Designing a minibinder for a Haloarchaeobius DUF5830 protein

A glutamate on one of the target's helices set the character of this site: a negative charge right beside a nonpolar patch of leucine, alanine, methionine, proline and valine, with arginines around the rim. The target was a DUF5830 family protein from Haloarchaeobius, and the binder was a 78-residue minibinder that faced it with its second and third helices.

The target sequence: MAHERVELGVELLSKLEDDELALAEAMDRIETVTRDPATVREILDTAVMRGVIEREDGVVLTTSSGGYVSQSGDVVRREGDFECRRCGASISTGHFIELESGELGPFGPECVRKVTGRD

The starting binder: QPELSREERDRLLREHRERLEEAGERGDEDAFEAAWLAILSLREGIRDRDVWREVRDEDRDVKDRAWEILQEARRRRQ

This is the structural model for those sequences.
């Protein structure tokens, strides 16, 4: 359901390591949650409404409710035959981001770092 | 929904990419977002994975340039 994707997207935004993103970069990360344009917009609008992000003319400012929180334990690896949700590449090890609202993935190792903002 | 021809898709992508840059020049965030979502809609209709990746990579370059234009327009209006 689109509502489930909206909750997942808002939670992803709430846990990014970045303080500030270009709108284009924020949307690139949201595109790993959903590729439906209406749902992408709903994620952004909902995140603003809940105070998870602020938007200023093409810049997305993340609002942390306690500062940076480590997310290192939230990524799990599984072996299989996957297609990366970010880049579309075939991968044998899928990296999955475990959120309270659900699971996001699979990703390759480089793409999962880009989605979470961890380098 | 019927698959767009390569030629029609490429024409629409160019059109929306131009709209994205124009929105940036005006400092019009709503138009910028709408053009971006239209580009996403077109790209996600591509079934050939190699073509999809090529378009996605091109979209990133256009988005980065348009974002810089939008930020400059925003500063000038303030």
């Amino acid at each position: 359901m689109a509502h489930e994707r909206v909750e997942l997207g808002v939670e992803l935004l709430s846990k990014l390591e970045d303080d500030e993103l270009a709108l284009a970069e924020a949307m690139d990360r949201i595109e790993t949650v959903t590729r439906d344009p209406a749902t992408v917009r709903e994620i952004l609008d909902t995140a603003v409404m809940r105070g998870v992000i602020e938007r200023e003319d093409g810049v997305v400012l993340t609002t942390s409710s306690g500062g940076y929180v480590s997310q290192s334990g939230d990524v799990v690896r599984r072996e299989g035959d996957f297609e990366c949700r970010r880049c579309g590449a075939s991968i044998s090890t899928g990296h999955f981001i475990e959120l309270e609202s659900g699971e996001l993935g699979p990703f390759g190792p480089e793409c999962v770092r880009k989605v979470t903002g961890r380098d | 929904q019927p698959e767009l021809s390569r030629e029609e898709r490429d024409r629409l992508l160019r059109e929306h990419r131009e709209r994205l840059e124009e929105a940036g020049e005006r400092g019009d965030e709503d138009a910028f977002e709408a053009a971006w979502l239209a580009i996403l809609s077109l790209r996600e209709g591509i079934r050939d994975r190699d073509v999809w990746r090529e378009v996605r990579d091109e979209d990133r370059d256009v988005k980065d340039r348009a974002w810089e234009i939008l930020q400059e327009a925003r500063r000038r209006r303030q």

Every structure and every effect on binding here was a computed guess, presumably a reasonable one, and none was measured. Each trial mutated the best design up to that point, which I will call the parent sequence.

1. We began with tyrosine in place of Phe32, aspartate in place of Glu33 and histidine in place of Arg56. Phe32 had rested on the target's Leu23, Glu33 had formed salt bridges with its Arg41 and Arg55, and Arg56 had sat near its like-charged Arg86. The predicted effect on binding was detrimental. The variant had no reliable placement on the target, and no single mutation could be blamed.

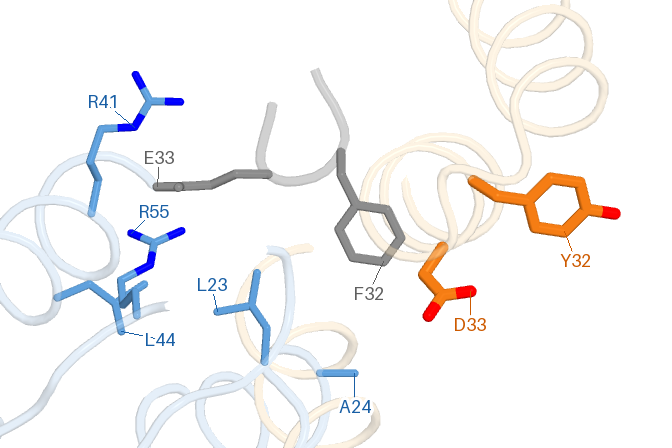
Aspartate in place of Glu33 and tyrosine in place of Phe32, laid onto the parent's pose, with old side chains gray, new ones orange, and target residues, including Leu23, Arg41 and Arg55, blue. These views use one predicted model apiece and draw its polar contacts as dashes; a bond that most other predictions lack is treated as absent in the text.

2. Next came lysine in place of Arg60, which had paired with the target's Asp28 while lying near its Arg86. For this variant, the predicted strength of binding persisted. The lysine made no lasting contact, and packing shifted elsewhere. Perhaps losing an attraction and a repulsion together evened out. The parent sequence stayed.

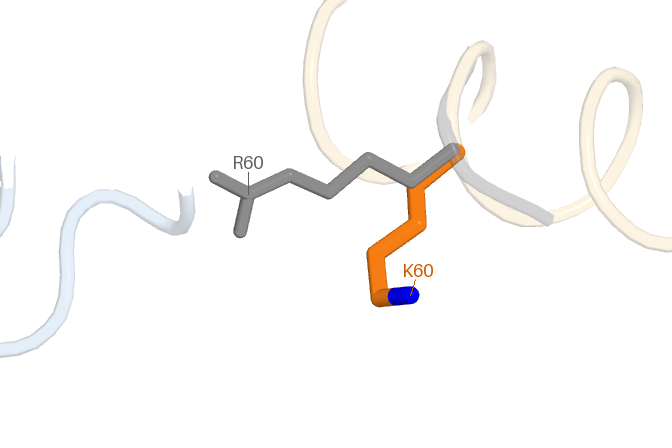
Lysine in place of Arg60, with the parent laid onto the new pose.

3. This trial put glutamate in place of Leu37, alanine in place of Leu40 and proline in place of Arg56. The leucines had covered the target's Met27, Glu31, Pro37 and Val40, and Arg56 had neighbored its Arg86. Honestly, the mutant looked like a step backward in the prediction. No dependable pose emerged. A charge on a nonpolar patch, a shortened side chain and a proline within a helix were all plausible causes.

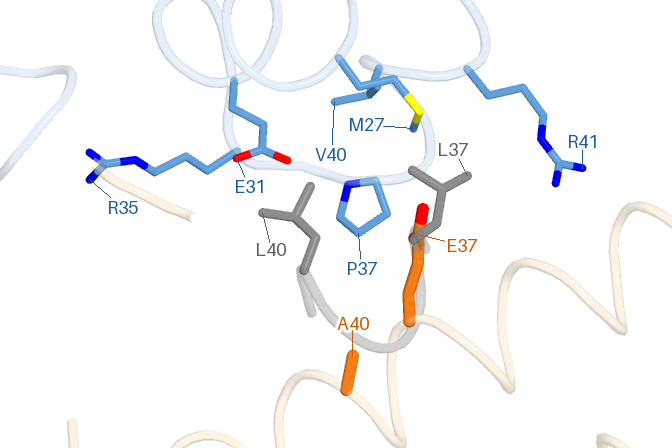
Glutamate in place of Leu37 and alanine in place of Leu40, laid onto the parent's pose near the target's Met27, Glu31, Pro37 and Val40.

4. Then came tyrosine in place of Leu40, which had lain against the target's Glu31 and Pro37. The computed effect on binding was detrimental. The binder lost its clear placement, possibly because the ring was too bulky for the space that leucine had filled.

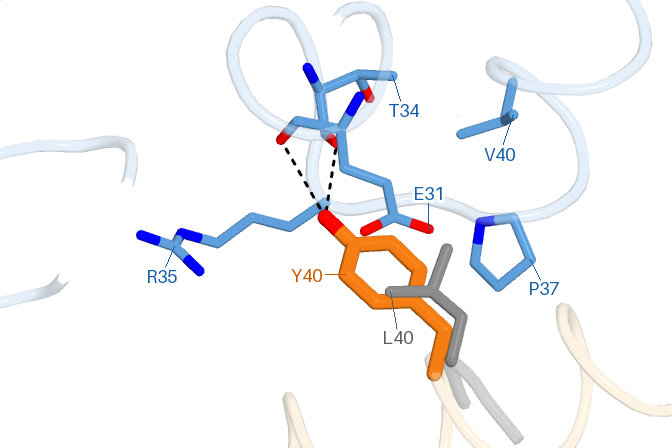
Tyrosine in place of Leu40, near the target's Glu31, Arg35 and Pro37.

5. Here we had isoleucine in place of Leu37, threonine in place of Leu40 and glutamate in place of Lys63. The leucines had met around the target's Pro37, while Lys63 had touched its Ala24 and paired with its Glu31. The predicted strength of binding shrank, and the pose became uncertain. Reversing a charge beside that glutamate may have hurt, as may putting two beta-branched residues into a helix.

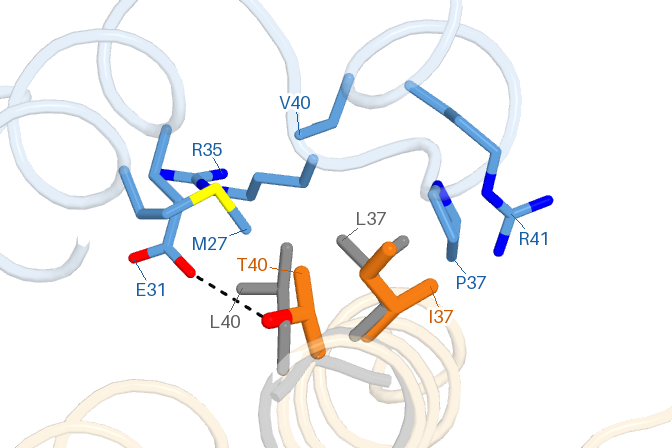
Isoleucine in place of Leu37 and threonine in place of Leu40, near the target's Met27, Glu31, Pro37 and Val40.

6. The next trial combined tyrosine in place of Glu33, valine in place of Glu44 and methionine in place of Arg53. Glu33 had bridged to the target's Arg41 and Arg55, Glu44 had leaned on its Arg35, and Arg53 had hydrogen-bonded to its Gly88 backbone. As modelled, the mutant looked like a step backward. It found no convincing pose, perhaps because three charged side chains had left a polar rim at once.

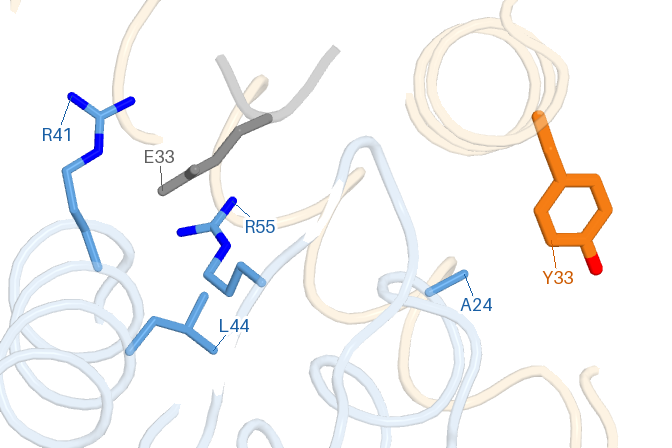
Tyrosine in place of Glu33, laid onto the parent's pose near the target's Arg41, Leu44 and Arg55.

7. Lysine in place of Glu33 changed only the partner of the target's Arg41 and Arg55. Its predicted effect on binding was detrimental. The binder could not be placed with confidence, most likely because a positive charge now faced two arginines.

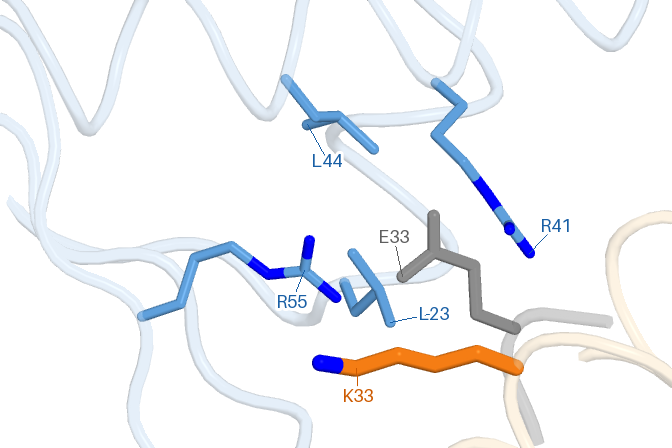
Lysine in place of Glu33, laid onto the parent's pose near the target's Arg41 and Arg55.

8. We then had leucine in place of Phe32, isoleucine in place of Trp52 and phenylalanine in place of Arg53. The old residues had touched the target's Leu23, Arg35 and Gly88, respectively. For this variant, the expected strength of binding shrank. There was no trustworthy pose to inspect, so the loss of two aromatic contacts and a hydrogen bond remained only a possible explanation.

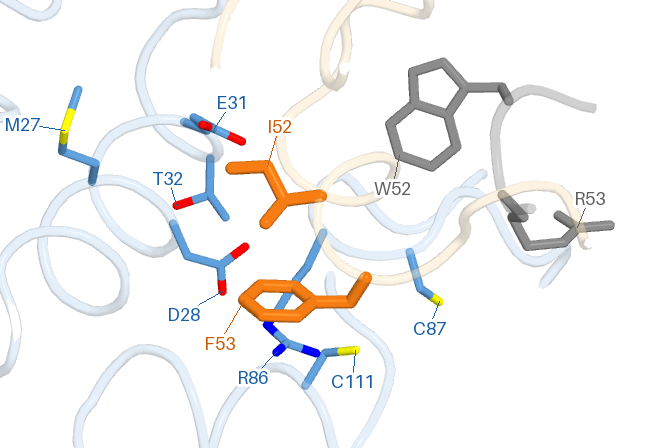
Phenylalanine in place of Arg53 and isoleucine in place of Trp52, laid onto the parent's pose near the target's Asp28, Glu31, Arg86 and Cys87.

9. Next was tryptophan in place of Phe32, whose ring had rested on the target's Leu23. Honestly, the mutant looked like a large improvement in the prediction. Trp32 reached both Leu23 and Ala24 of the target, and nearby the binder's Glu29, Glu33 and Trp36 gained packing, although a few other contacts dropped away. The broader ring probably covered this nonpolar spot more fully. This became the parent sequence.

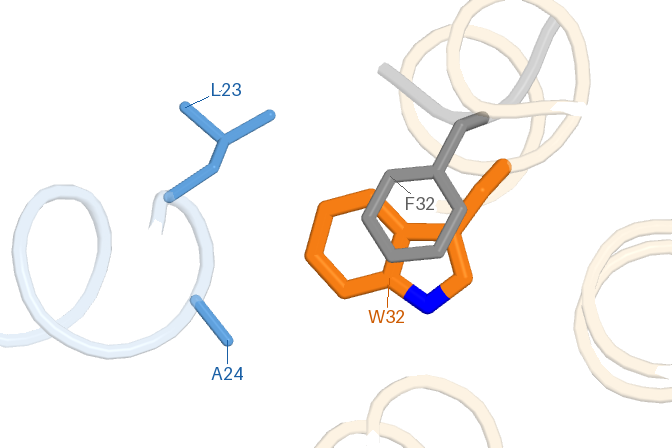
Tryptophan in place of Phe32, beside the target's Leu23 and Ala24.

10. On that parent came glutamine in place of Glu44, tyrosine in place of Trp52 and leucine in place of Arg56. Glu44 had sat near the target's like-charged Asp36, Trp52 had lain on its Arg35, and Arg56 had grazed its Arg86 and Cys87. The predicted effect on binding was strongly detrimental. The pose was left unresolved, and this trial alone could not separate the three mutations.

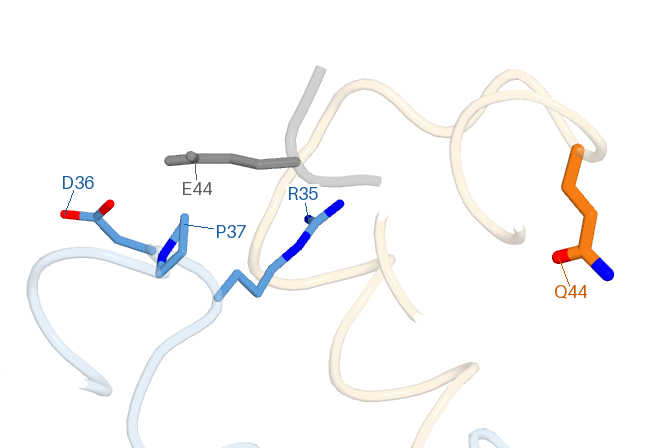
Glutamine in place of Glu44, laid onto the parent's pose near the target's Arg35, Asp36 and Pro37.

11. This trial put phenylalanine in place of Leu37, glutamate in place of Ser41 and aspartate in place of Glu44. Leu37 had covered the target's Pro37, Val40 and Arg41, Ser41 had brushed its Pro37, and Glu44 had neighbored its Asp36. The computed strength of binding persisted. Phe37 also reached the target's Met27, Glu41 settled against its Pro37, and Asp44 formed a salt bridge with its Arg35. Packing lost by the binder's Glu33 and Leu40 may have offset those gains, and the mutations were not kept.

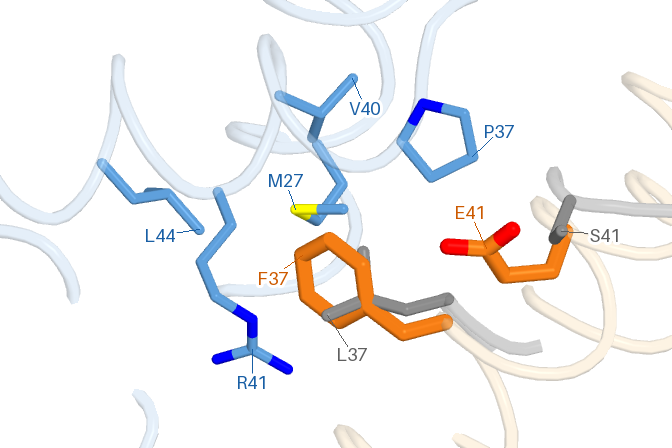
Phenylalanine in place of Leu37 and glutamate in place of Ser41, near the target's Met27, Pro37, Val40 and Arg41.

12. Then came tyrosine in place of Trp32, which had spanned the target's Leu23 and Ala24. In the prediction, the mutant looked like a long step backward. No reliable pose remained. Presumably the smaller ring covered less, and since phenylalanine had supported a pose here, tyrosine's hydroxyl may also have suited the nonpolar surface poorly.

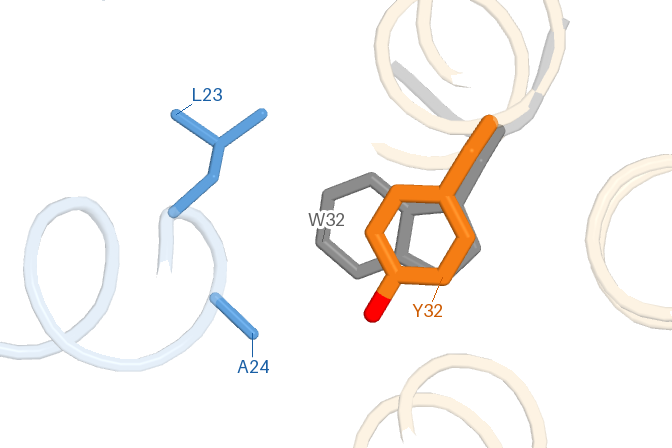
Tyrosine in place of Trp32, beside the target's Leu23 and Ala24.

13. Leucine in place of Arg56 now came alone, at a position that had only skimmed the target's Arg86 and Cys87. The modelled effect on binding was strongly detrimental, and the placement became uncertain. This mutation could therefore have accounted for trial 10, although arginine's sparse contacts did not explain so large a loss.

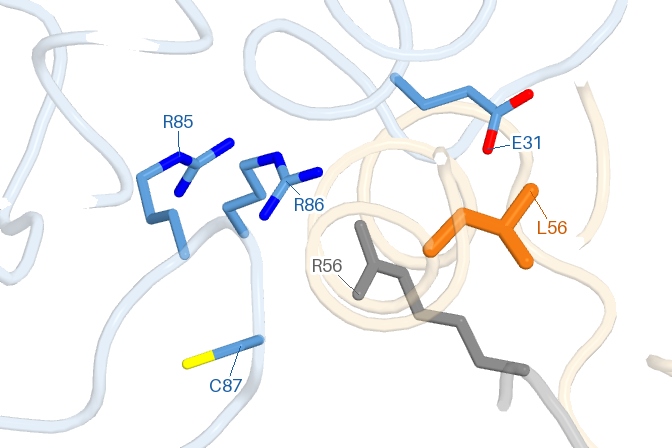
Leucine in place of Arg56, laid onto the parent's pose near the target's Arg85, Arg86 and Cys87.

14. Methionine in place of Arg56 altered the same light contact with the target's Arg86 and Cys87. For this variant, the predicted strength of binding shrank sharply. Methionine found no steady partner, the binder shifted, and its Arg53 lost a salt bridge to the target's Glu83. Arginine's long, polar side chain may have helped position the third helix in a way neither nonpolar replacement could.

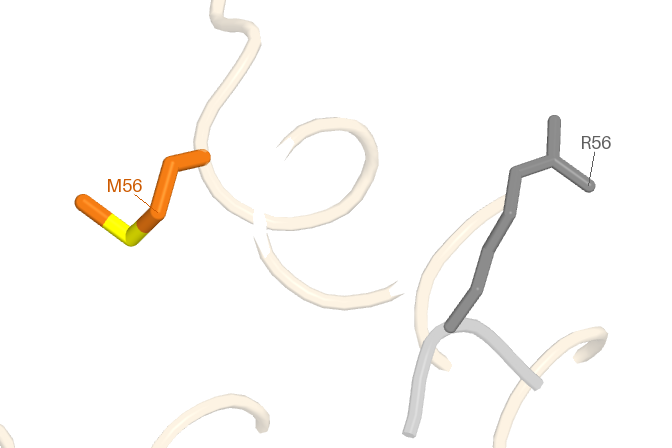
Methionine in place of Arg56, with the parent laid onto the new pose.

15. Next we had glycine in place of Ser41, tyrosine in place of Trp52 and phenylalanine in place of Trp67. Ser41 had brushed the target's Pro37, Trp52 had lain on its Arg35, and Trp67 had covered its Ala22, Leu23, Ala24 and Gly58. Honestly, the mutant looked like an improvement in predicted binding. Tyr52 kept the packing and added a hydrogen bond to the target's Arg35, while Gly41 and Phe67 retained their predecessors' contacts. The new bond was a plausible contributor, though it was not tested alone. All three mutations entered the parent sequence.

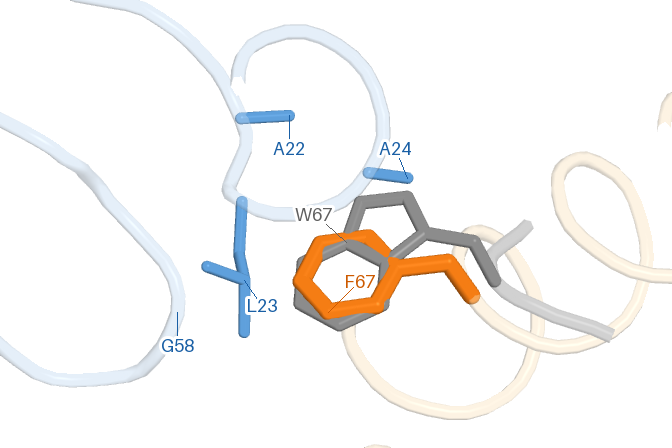
Phenylalanine in place of Trp67, near the target's Ala22, Leu23, Ala24 and Gly58.

16. This trial put leucine in place of Glu33, which by now touched the target's Met27 and paired with its Arg55. The predicted effect on binding was detrimental. Leucine nestled against the target's Met27 and Leu44, and the binder's Glu44 gained a salt bridge to the target's Arg35. Apparently neither made up for the lost charge pair at position 33.

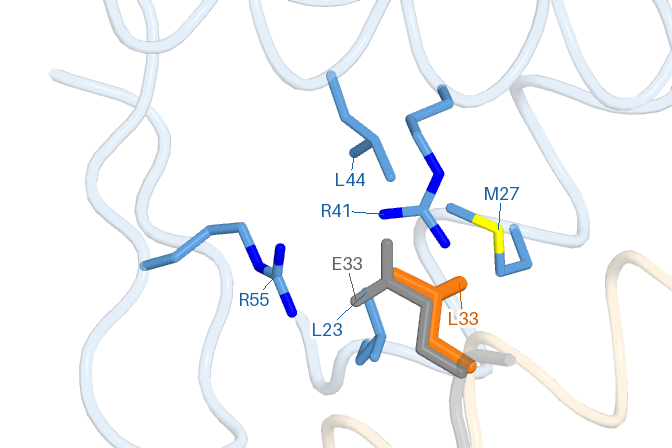
Leucine in place of Glu33, near the target's Met27, Leu44 and Arg55.

17. Lysine in place of Glu33 then returned on the newer parent, at the contact with the target's Met27 and Arg55. The computed strength of binding shrank greatly. The binder moved, leaving Lys33 against the target's Pro37 and Ala38, and its Trp36 lost a hydrogen bond to the target's Glu31. As in trial 7, repulsion from the target's arginines was the likely cause.

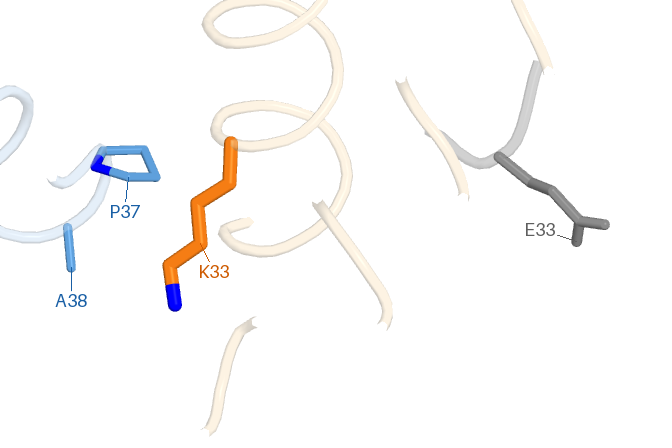
Lysine in place of Glu33, near the target's Pro37 and Ala38, with the parent laid onto the new pose.

18. Then came tyrosine in place of Trp36, glutamine in place of Glu44 and tyrosine in place of Leu70. Trp36 had touched the target's Met27 and hydrogen-bonded to its Glu31, Glu44 had lain against its Arg35 and Asp36, and Leu70 had lacked a steady partner. As modelled, the mutant looked like an improvement. Tyr36 preserved the old contacts, Gln44 packed without a negative charge beside the target's Asp36, and Tyr70 met the target's Asp57 and Gly58, hydrogen-bonding to their backbone. Either the relieved repulsion or the new loop contact could have helped, and all three mutations were carried forward.

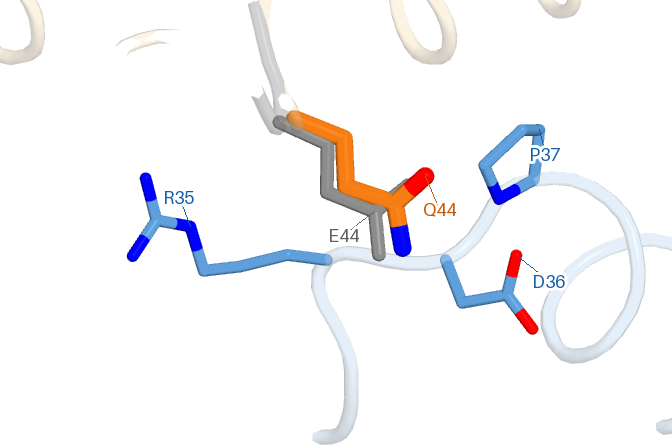
Glutamine in place of Glu44, near the target's Arg35, Asp36 and Pro37.

19. Here we had glycine in place of Glu29, leucine in place of Arg43 and asparagine in place of Gln44. Glu29 had paired with the target's Arg55 and touched its Leu23 and Gly58, Arg43 had paired with its Glu31, and Gln44 had rested on its Arg35 and Asp36. The predicted effect on binding was strongly detrimental. The replacements made faint contact at most, and the binder's Lys63 lost its bonds to the target's Ala24 and Asp28. The missing salt bridges probably mattered, though no mutation was isolated.

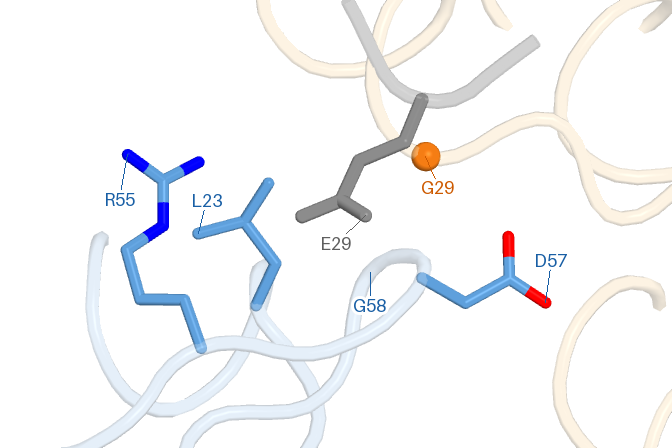
Glycine in place of Glu29, near the target's Leu23, Arg55, Asp57 and Gly58.

The best design overall was thus the one from trial 18, predicted to bind far better than the start. Its new residues were Trp32, Tyr36, Gly41, Gln44, Tyr52, Phe67 and Tyr70.

Its sequence: QPELSREERDRLLREHRERLEEAGERGDEDAWEAAYLAILGLRQGIRDRDVYREVRDEDRDVKDRAFEIYQEARRRRQ

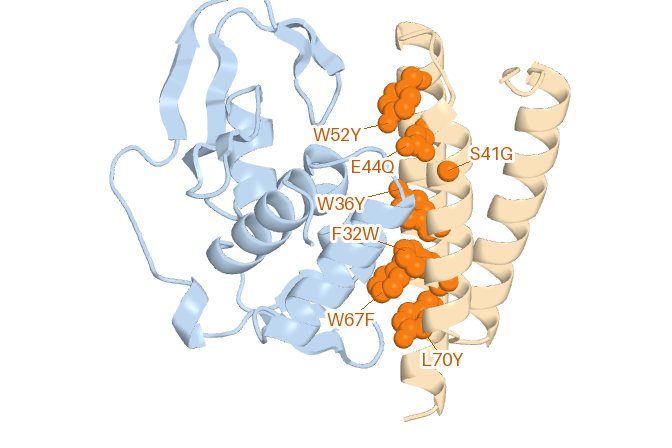
The final complex, with the target pale blue, the binder pale orange and the side chains that differ from the start as orange spheres.

So what did this target want? On the binder's second helix, the predictions favored tryptophan at 32 over the target's Leu23 and Ala24, the only gain traced to a single mutation. They also favored nonpolar side chains around the target's Pro37: leucine at 40, and leucine or possibly phenylalanine at 37. Around that core, the favored design matched charges, with glutamates at 29 and 33 for the target's Arg55, and with arginine at 43 and a hydrogen-bonding aromatic at 36 for its Glu31.

On the third helix, the predictions favored keeping arginine at 56, beside the target's Cys87, while position 60 tolerated lysine. Tyr52 against the target's Arg35, Phe67 over its Ala22 to Ala24, and Tyr70 at its Asp57 loop were supported only as parts of combinations, as was neutral Gln44 on the second helix. The changes to avoid, according to the predictions, were removing or reversing the charge at 33, putting tyrosine at 32 or 40, making 56 nonpolar, and stripping several polar contacts at once.